How a Heavy-Chain Loop and Its Neighbors Meet a Response Regulator

Our target is a DNA-binding response regulator from a Verrucomicrobiota bacterium, and the sequence shown may be just one domain of it. Proteins of this family typically turn a signal into a change in gene expression.

The target sequence: MCAQAMKAGAVDFLPKPVRSKKLFDCVERALTRSTEQRRHAAEKNTARRLLDLITPREFEVMQLLITGMLNKQVGGALGITEKTVKCHRGHLMQKLGVTSVAELIGLVRKAQVPPPVRSPTKVA

The binder is an antibody Fv, a heavy-chain and a light-chain variable domain, with residues counted straight along each chain.

The starting design: VH: EVKLEESGAELVRPGASVTLSCAASGYTFTSFEIHWVKQPPVGGLEWIGTLDPENGDTAYNQNFKGRATLTADKSSSTAYMELRSLTSEDSAVYYCTRIRIYFRGGYFVEVPLYWGQGTSVTVSS VL: DIQMTQSPSSLSASLGGKVTITCQSSQDLRKFLGWYQHKPGKGPRLLIHYTSNLQPDIPSRFSGSGSGRDYSFSISNLEPEDTATYYCLQNYSDSWTFGAGTKLELK

Predicted complex (target, then binder):
């Protein structure tokens, strides 16, 4: 009964006559799901607000770091020195409030930002 | 540099209202919530509430619901707190503070980090 | 609302010594707890976020630990400038709560 109400996309009031316990259980589950949906939306919004604080170059560095590239490889891909990559990496991590690439990956997942596209057929 | 500049000291009569301001600079005003905190002359710090300057969303400590109103003006990057029906127990220093956000243990952790200098409110009985 | 019980309410300690302050909450905070130092005439200063993460400019003689409902904060090698009031803050719920504070005085 609660599953059908949730599929309809609304918190539903059960038709009468419904036992008191069944009504209370259904309302409790609907309220719990609504709270979880708001929390996930708030986390996505927070992550996206933070990502708006980094510069376009820092965003490019971030996108490569989350694929597992080392600082040298990021530098090579962007045409900048490893020293410059470390500077952008330090700035973006400070702005995003993370201390590791693992945390950075987690934050980016919360933002639901698509991963960088790679095309092996375009290597030539 | 993040900077929060609060309005000057207030001397008000019981029953009146006061509006305090918190002018923000050094960052994008709409990116972070502003919180307000009370420091009474006796006793500890008390959280009053928070405002999201982007959309105007607020949350309040139960002790202040109905008496405090938090607002913001995006064009001047200024947050405001109106406190109504003042009594001598409202005599205190009031701080605005901007959060810092960390990502720890898979969660966003929002903490007050940047503080204004405080506004002293004296309610003469 | 989450209730916070901070102990002790006041403390005297010797220079070079160590103190420990505790906070207990009415429910699991999942480590969403910070520690603040507050001196007269200044705004509160964040020392530690998320139970144990020391702010960059805070000396390592400050530390925090805990989980669930029970959290501790310690200062070792006490210095004169550590005279202040210390607060925990739970930032887990939508309505935040400070502990009542601990006033630390050096002998």
């Amino acid at each position: 009964m609660c599953a059908q109400a949730m599929k309809a996309g609304a918190v539903d009031f059960l038709p009468k006559p419904v036992r008191s316990k069944k009504l209370f259980d259904c309302v409790e589950r609907a309220l719990t799901r609504s709270t979880e949906q708001r929390r996930h939306a708030a986390e996505k919004n927070t992550a996206r607000r933070l990502l708006d604080l980094i510069t376009p170059r820092e965003f490019e560095v971030m996108q490569l770091l989350i694929t597992g590239m080392l600082n040298k490889q990021v530098g090579g891909a962007l045409g900048i020195t490893e020293k410059t990559v470390k500077c952008h990496r330090g700035h973006l991590m400070q702005k995003l409030g993370v201390t590791s690439v693992a945390e950075l990956i987690g934050l980016v997942r919360k933002a639901q930002v698509p991963p960088p596209v790679r095309s092996p057929t375009k290597v030539a | 540099e993040v900077k929060l500049e609060e309005s000057g000291a207030e001397l008000v009569r019981p029953g009146a209202s006061v509006t305090l301001s918190c002018a923000a600079s050094g960052y994008t005003f709409t990116s972070f919530e502003i919180h307000w905190v009370k420091q009474p002359p006796v006793g500890g710090l008390e959280w009053i509430g928070t405002l999201d300057p982007e959309n105007g969303d607020t949350a309040y400590n139960q002790n202040f619901k109905g008496r405090a109103t938090l607002t913001a003006d995006k064009s001047s990057s200024t947050a405001y707190m109106e406190l109504r029906s003042l009594t001598s127990e409202d005599s205190a220093v009031y701080y605005c503070t901007r959060i810092r956000i960390y990502f720890r243990g898979g969660y966003f952790v929002e903490v007050p980090l940047y503080w204004g200098q405080g506004t002293s409110v004296t309610v003469s009985s | 609302d989450i209730q916070m019980t901070q102990s002790p309410s006041s403390l005297s300690a010797s220079l070079g010594g160590k103190v420990t302050i505790t906070c207990q909450s009415s429910q699991d905070l999942r480590k969403f707890l910070g520690w603040y130092q507050h001196k007269p005439g200044k705004g509160p200063r964040l020392l530690i976020h998320y139970t144990s993460n020391l702010q960059p400019d805070i000396p390592s003689r400050f530390s925090g630990s805990g989980s669930g409902r029970d959290y501790s904060f310690s200062i070792s090698n006490l210095e004169p400038e550590d005279t202040a009031t210390y607060y925990c803050l739970q930032n887990y719920s939508d309505s935040w709560t400070f502990g009542a504070g601990t006033k630390l005085e050096l002998k």

How does this design sit? In the model, its third heavy-chain loop, CDR-H3, lies along the target's helices and a nearby loop. Heavy-chain Phe103 pairs backbone to backbone with target Gly97 and packs against Val98, Glu103, Gly106, Leu107 and Lys110. Heavy-chain Phe108 packs among Glu43, Thr46, Ala47, Leu50, Leu107 and Lys110, while heavy-chain Ile101 rests on Thr46 and Leu50. Around them, the side chains of heavy-chain Arg100 and Arg104 hydrogen-bond to the target backbone at Gln94 and Gly97, and Arg104 also forms a salt bridge with Glu103. In the other heavy-chain loops, Phe32 packs on Leu50 and Leu53, and Asp52 pairs with Arg49.

Everything here is computed, structures and outcomes alike: a model's judgment of the interface, not a laboratory assay, settles how each variant fares.

What happens if a tyrosine late in CDR-H3 becomes arginine, heavy-chain Tyr107→Arg? The variant is predicted to bind better than the starting design, and it becomes the parent sequence. The old tyrosine made only slight contact with target Glu43. The new arginine comes near target Arg39, a like charge that should not help by itself, so the modelled contacts do not explain the gain.

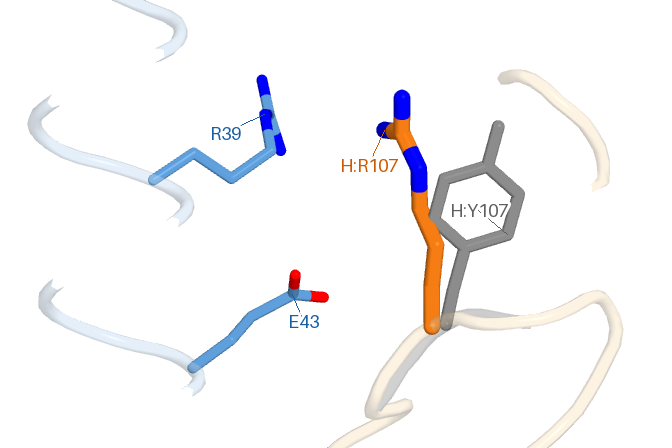
Heavy-chain Tyr107→Arg, with the old side chain in gray, the new one in orange, and target residues Arg39 and Glu43 in blue. Only one of the repeated predictions is pictured each time, with dashes for its possible hydrogen bonds; the text counts only contacts that most of the models share.

Now consider the middle of the same loop: what does heavy-chain Phe103→Gln do? This variant is predicted to bind far worse, and the parent sequence stands. The phenylalanine had its backbone pairing with Gly97 and a broad packing surface from Val98 to Lys110. With glutamine, the model settles on no trustworthy arrangement. A likely reason is that a polar side chain replaces an aromatic one where the surroundings favor packing.

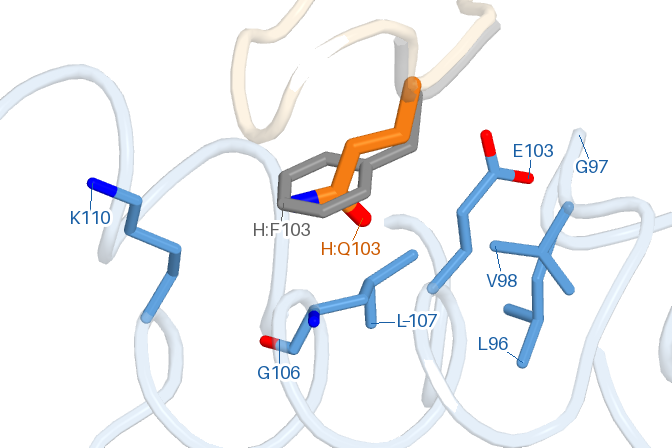
Heavy-chain Phe103→Gln, with the variant laid onto the earlier design's pose, near target Gly97, Val98, Glu103 and Leu107.

Suppose two substitutions arrive together, heavy-chain Glu54→Lys in CDR-H2 and heavy-chain Arg100→Lys in CDR-H3. How does the pair do? It is predicted to bind better, and this variant is the new parent sequence. Glu54 had scarcely met target Arg49; Lys54 packs along it despite the like charge. Lys100 keeps the side-chain hydrogen bond to the backbone of Gln94. Elsewhere, heavy-chain Arg107 gains a salt bridge with target Glu43, a natural match of opposite charges. Which substitution deserves the credit cannot be told.

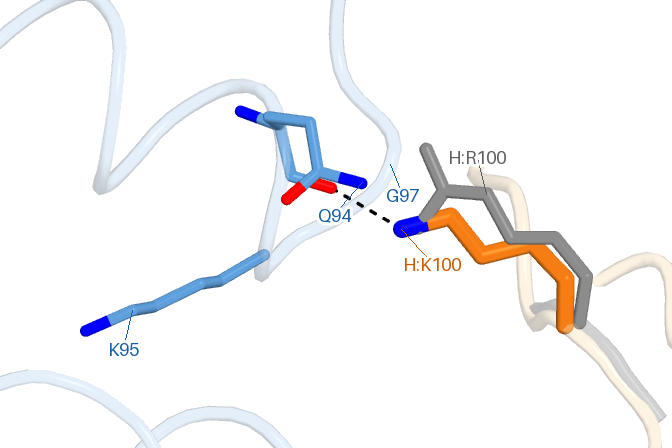
Heavy-chain Arg100→Lys, one of the two substitutions, beside target Gln94, Lys95 and Gly97.

What if position 54 goes back, heavy-chain Lys54→Glu, while Leu113→Phe is made near the end of CDR-H3? The variant is predicted to bind worse, so the parent sequence is kept. Glu54 again only grazes Arg49, giving up the lysine's packing, and Lys100 loses its hydrogen bond to Gln94. Residue 113 has no steady target contact in either form. The lost contacts fit the decline, though the two substitutions cannot be separated.

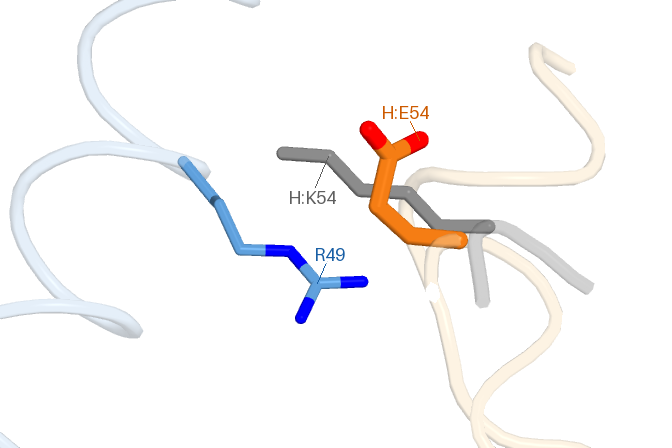
Heavy-chain Lys54→Glu, one of the two substitutions, beside target Arg49.

Next, what follows from heavy-chain Thr30→Ser in CDR-H1 together with heavy-chain Tyr102→Gly in CDR-H3? Binding is predicted to be far worse, and the parent sequence remains. Residue 30 loses its backbone hydrogen bond to Arg49, and residue 102 has only faint contact before and after. The wider damage is in CDR-H3: Lys100 and Arg104 lose their hydrogen bonds to the target backbone, and Arg107 loses its salt bridge with Glu43. Arg104 finds Thr99 instead, which evidently does not compensate. Removing the whole tyrosine side chain may disturb the loop, but the pair leaves that open.

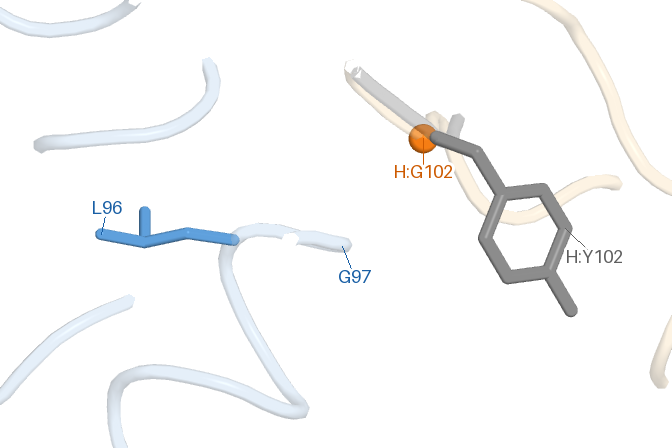
Heavy-chain Tyr102→Gly, one of the two substitutions, beside target Leu96 and Gly97.

And the other large aromatic of CDR-H3: how does heavy-chain Phe108→Asn fare? Far worse, by prediction, so the parent sequence does not change. Asn108 gains hydrogen bonds, one from its backbone to target Arg39 and one from its side chain to the backbone of Glu43. Yet of the phenylalanine's six packing partners, only Thr46 remains. The asparagine is probably too small and too polar to fill this mostly greasy site.

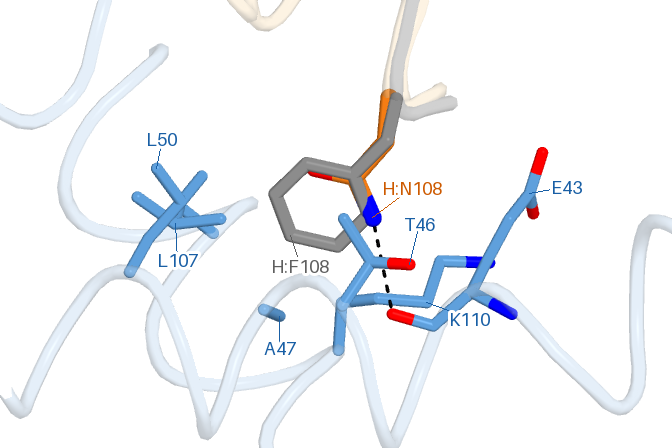
Heavy-chain Phe108→Asn, with the old binder laid onto the new pose, near target Glu43, Thr46, Ala47 and Leu50.

In CDR-H2, what does removing a charge do, with heavy-chain Asp52→Ser? The variant is predicted to bind about as well as its parent, which is retained. Asp52 had a salt bridge with target Arg49, and Ser52 has no steady contact. Thr30 and Lys54 also let go of Arg49. However, heavy-chain Glu33 now forms a salt bridge with that same arginine, so one acid standing in for another may explain why so little changes.

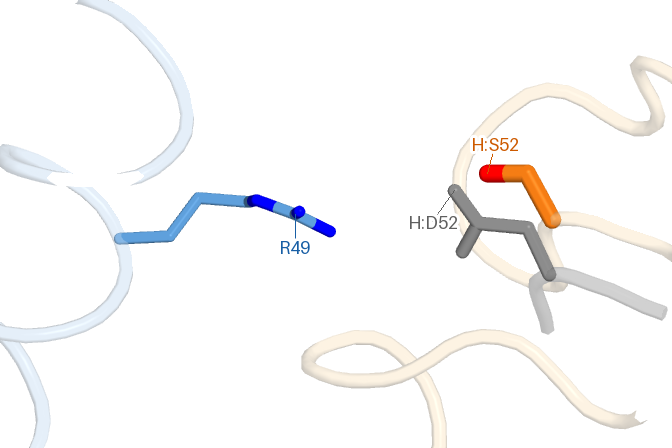
Heavy-chain Asp52→Ser, beside target Arg49.

What of a substitution in each chain, heavy-chain Ile101→Val in CDR-H3 and light-chain Arg30→His in CDR-L1? Together they are predicted to bind better, and the variant becomes the parent sequence. Val101 still packs on Leu50 but leaves Thr46. Light-chain Arg30 had no steady contact, and His30 lightly touches target Thr32 and Glu36. Meanwhile, heavy-chain Arg107 moves its salt bridge from Glu43 to Glu36, the Phe108 backbone hydrogen-bonds to Arg39, and light-chain Gln27 packs on Glu28. These new contacts suit the gain, but it belongs to the pair.

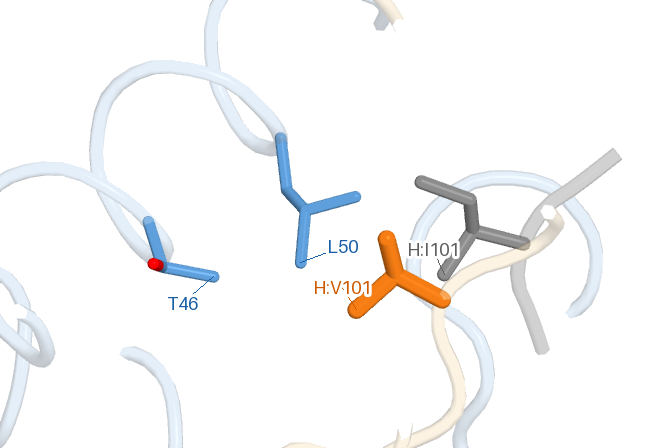
Heavy-chain Ile101→Val, one of the two substitutions, beside target Thr46 and Leu50.

Let us ask about heavy-chain Phe108→Lys combined with light-chain Tyr92→Trp in CDR-L3. The prediction is far worse binding, and the parent sequence carries on. Phe108 had its wide packing; light-chain Tyr92 packed on Thr35, Glu36 and Arg39 and hydrogen-bonded to the last two, its backbone reaching Arg39. The model offers no reliable placement for either replacement. Putting a charge where an aromatic ring had packed is a plausible cause, but the tryptophan may share the blame.

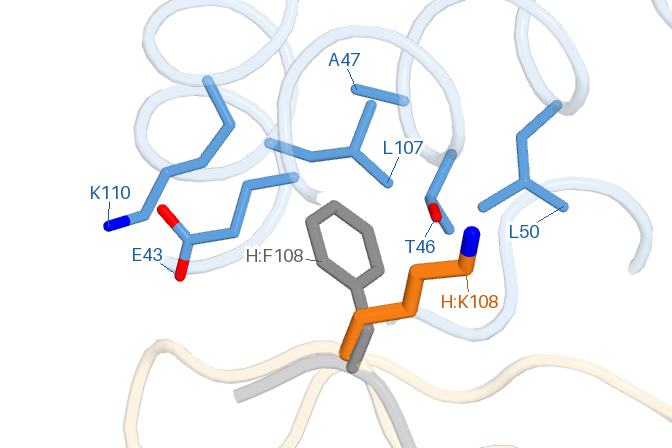
Heavy-chain Phe108→Lys, one of the two substitutions, laid onto the earlier design's pose near target Glu43, Thr46, Ala47 and Leu50.

What comes of heavy-chain Ser31→Met in CDR-H1 with light-chain Phe32→Val in CDR-L1? This variant is predicted to bind worse, leaving the parent sequence in place. Met31 does add packing on target Arg49 and Leu53, where serine had made only light contact. But Val32, smaller and not aromatic, loses the phenylalanine's packing on Arg39. Arg107 also loses its salt bridge with Glu36, and Phe108 its backbone hydrogen bond to Arg39. The losses seem to outweigh the gain.

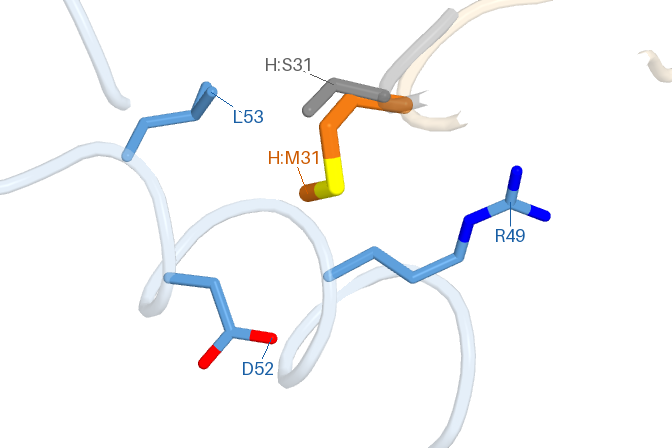
Heavy-chain Ser31→Met, one of the two substitutions, beside target Arg49 and Leu53.

How about heavy-chain Phe103→Leu paired with light-chain Tyr92→Asn? Far worse binding is predicted, and the parent sequence holds. Leu103 retains the backbone pairing with Gly97 and most of the packing, missing only Gly106. Asn92, by contrast, loses every steady contact the tyrosine had made, and the salt bridge from Arg107 to Glu36 goes too. The contacts point toward the light-chain substitution, without proving it.

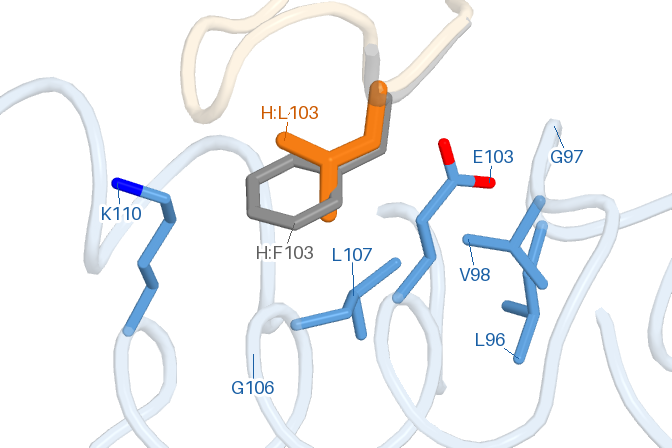
Heavy-chain Phe103→Leu, one of the two substitutions, near target Gly97, Val98, Gly106 and Leu107.

Is a greasy side chain without a ring enough at position 108, as in heavy-chain Phe108→Leu? The variant is predicted to bind worse, and the parent sequence stays. Leu108 still packs on Glu43, Ala47 and Leu107 but no longer on Thr46, Leu50 or Lys110. Its backbone now hydrogen-bonds to Glu43 rather than Arg39. The simplest inference is that leucine is greasy enough but does not cover as much surface as phenylalanine.

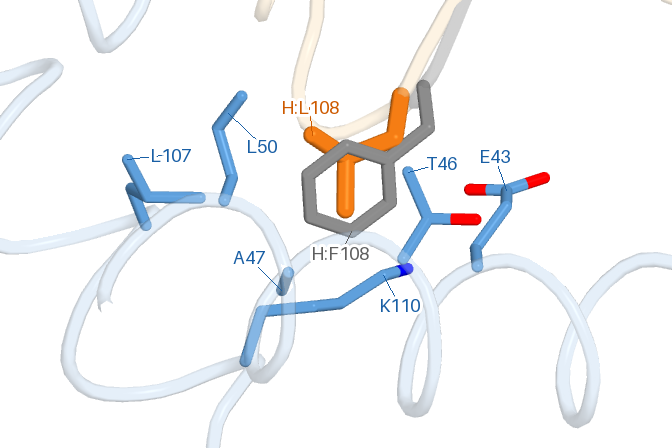
Heavy-chain Phe108→Leu, near target Thr46, Ala47, Leu50 and Lys110.

Then what about a bigger ring, heavy-chain Phe108→Trp, with heavy-chain Gly106→Val close by? Predicted binding is far worse, and the parent sequence persists. Trp108 keeps the backbone hydrogen bond to Arg39 and all the packing except that on Leu50, while Val106 gains a backbone hydrogen bond to Lys110. Phe103 stops packing on Glu103, and light-chain Gln27 leaves Glu28. Those losses look modest for so large a drop; added bulk may crowd the site, but the contacts do not settle it.

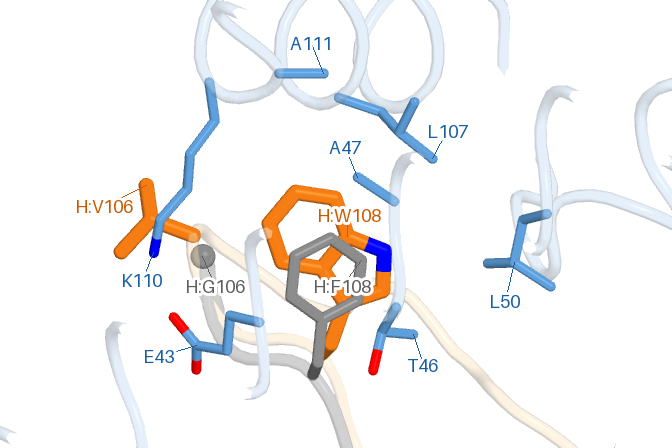
Heavy-chain Phe108→Trp and Gly106→Val, near target Glu43, Ala47, Leu50 and Lys110.

What do heavy-chain Phe103→Ser and heavy-chain Arg107→His do together? They are predicted to bind far worse, and the parent sequence is unchanged. Ser103 keeps only the backbone pairing with Gly97; all the packing vanishes, as expected of a small polar side chain. His107 barely meets Lys110 and has no salt bridge with Glu36. Both changes remove something useful, and their shares are unknown.

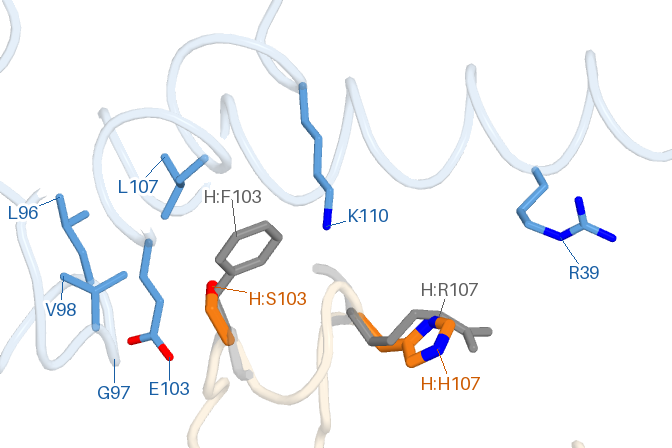
Heavy-chain Phe103→Ser and Arg107→His, near target Arg39, Gly97, Val98 and Leu107.

Consider heavy-chain Arg107→Ser with heavy-chain Phe108→Ile: what is the result? Again the model expects far worse binding, so the parent sequence is kept. Uncharged Ser107 cannot pair with Glu36 and only brushes Glu43. Ile108 packs on Glu43, Thr46 and Ala47 but misses Leu50, Leu107 and Lys110. Lost charge and lost packing both fit the result, in proportions that remain unknown.

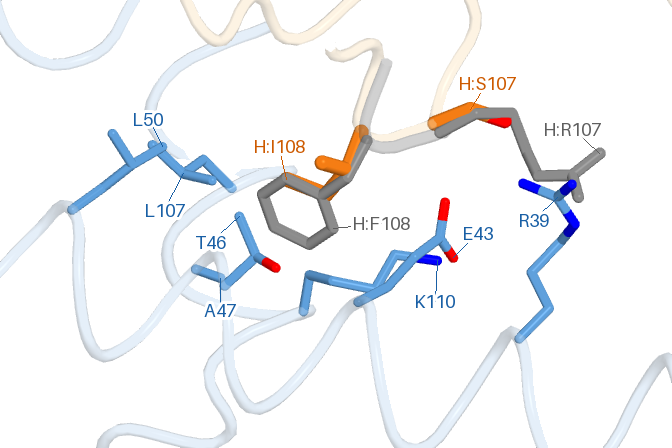
Heavy-chain Arg107→Ser and Phe108→Ile, near target Arg39, Glu43, Thr46 and Leu50.

Finally, in CDR-L1, what does light-chain His30→Tyr do? It is predicted to bind worse, and the parent sequence is retained. The histidine's light touch on Thr32 and Glu36 disappears. So do the Arg107 salt bridge with Glu36, the Phe108 backbone hydrogen bond to Arg39, and the packing of light-chain Gln27 on Glu28. The bulkier tyrosine may fit less well here, though why the effects spread so far is unclear.

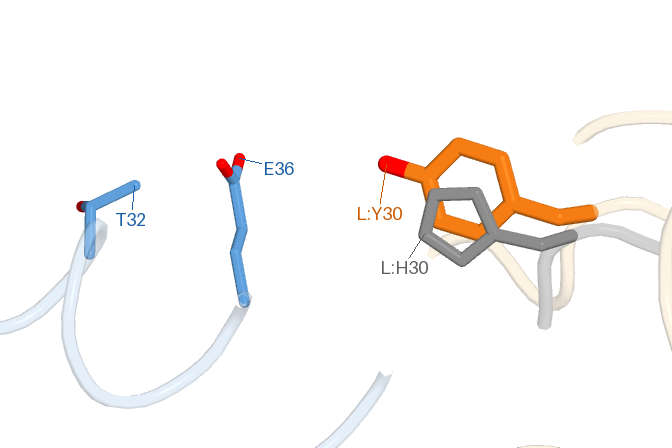
Light-chain His30→Tyr, beside target Thr32 and Glu36.

The best design overall is therefore the parent sequence that last variant was compared with. It carries heavy-chain Lys54, Lys100, Val101 and Arg107 and light-chain His30, and is predicted to bind far better than the starting design.

The final design: VH: EVKLEESGAELVRPGASVTLSCAASGYTFTSFEIHWVKQPPVGGLEWIGTLDPKNGDTAYNQNFKGRATLTADKSSSTAYMELRSLTSEDSAVYYCTRIKVYFRGGRFVEVPLYWGQGTSVTVSS VL: DIQMTQSPSSLSASLGGKVTITCQSSQDLHKFLGWYQHKPGKGPRLLIHYTSNLQPDIPSRFSGSGSGRDYSFSISNLEPEDTATYYCLQNYSDSWTFGAGTKLELK

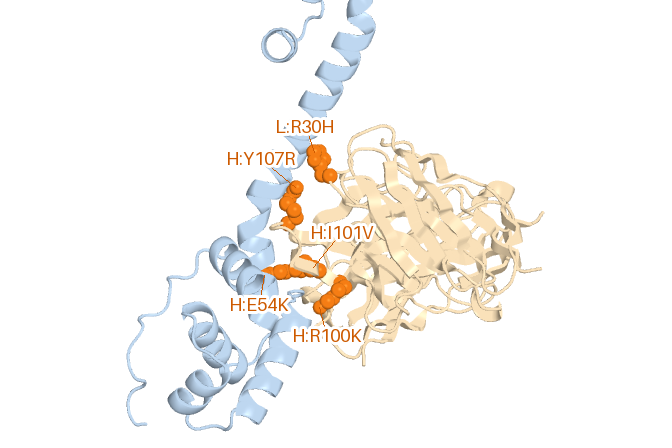
The whole final complex, with the target in pale blue, the binder in pale orange, and side chains that differ from the start as orange spheres.

What, then, does this target want from a binder? The predictions favor a large aromatic at heavy-chain 108, set among Thr46, Ala47 and Leu50. Phenylalanine does best there; asparagine and leucine each fall short alone, while lysine, tryptophan and isoleucine fail in company with other substitutions. Heavy-chain 103 also favors phenylalanine. Glutamine alone is far worse, and the leucine and serine results are shared with second substitutions.

At heavy-chain 107, the predictions favor arginine, near the acids Glu36 and Glu43. It beats tyrosine alone, and histidine and serine appear only in poorer pairs. Lysine at heavy-chain 54 looks favorable beside Arg49, but was never tested alone. Heavy-chain 52 is tolerant: aspartate and serine come out about equal.

On the light chain, histidine at 30 is favored over tyrosine, while its advantage over arginine is unproven. Tyr92 and Phe32 look worth keeping for their contacts around Arg39, with the same caution about paired changes. Above all, the predictions advise against putting small, polar or charged side chains in the two phenylalanine sites, and against giving up the positive charge that faces the target's acids.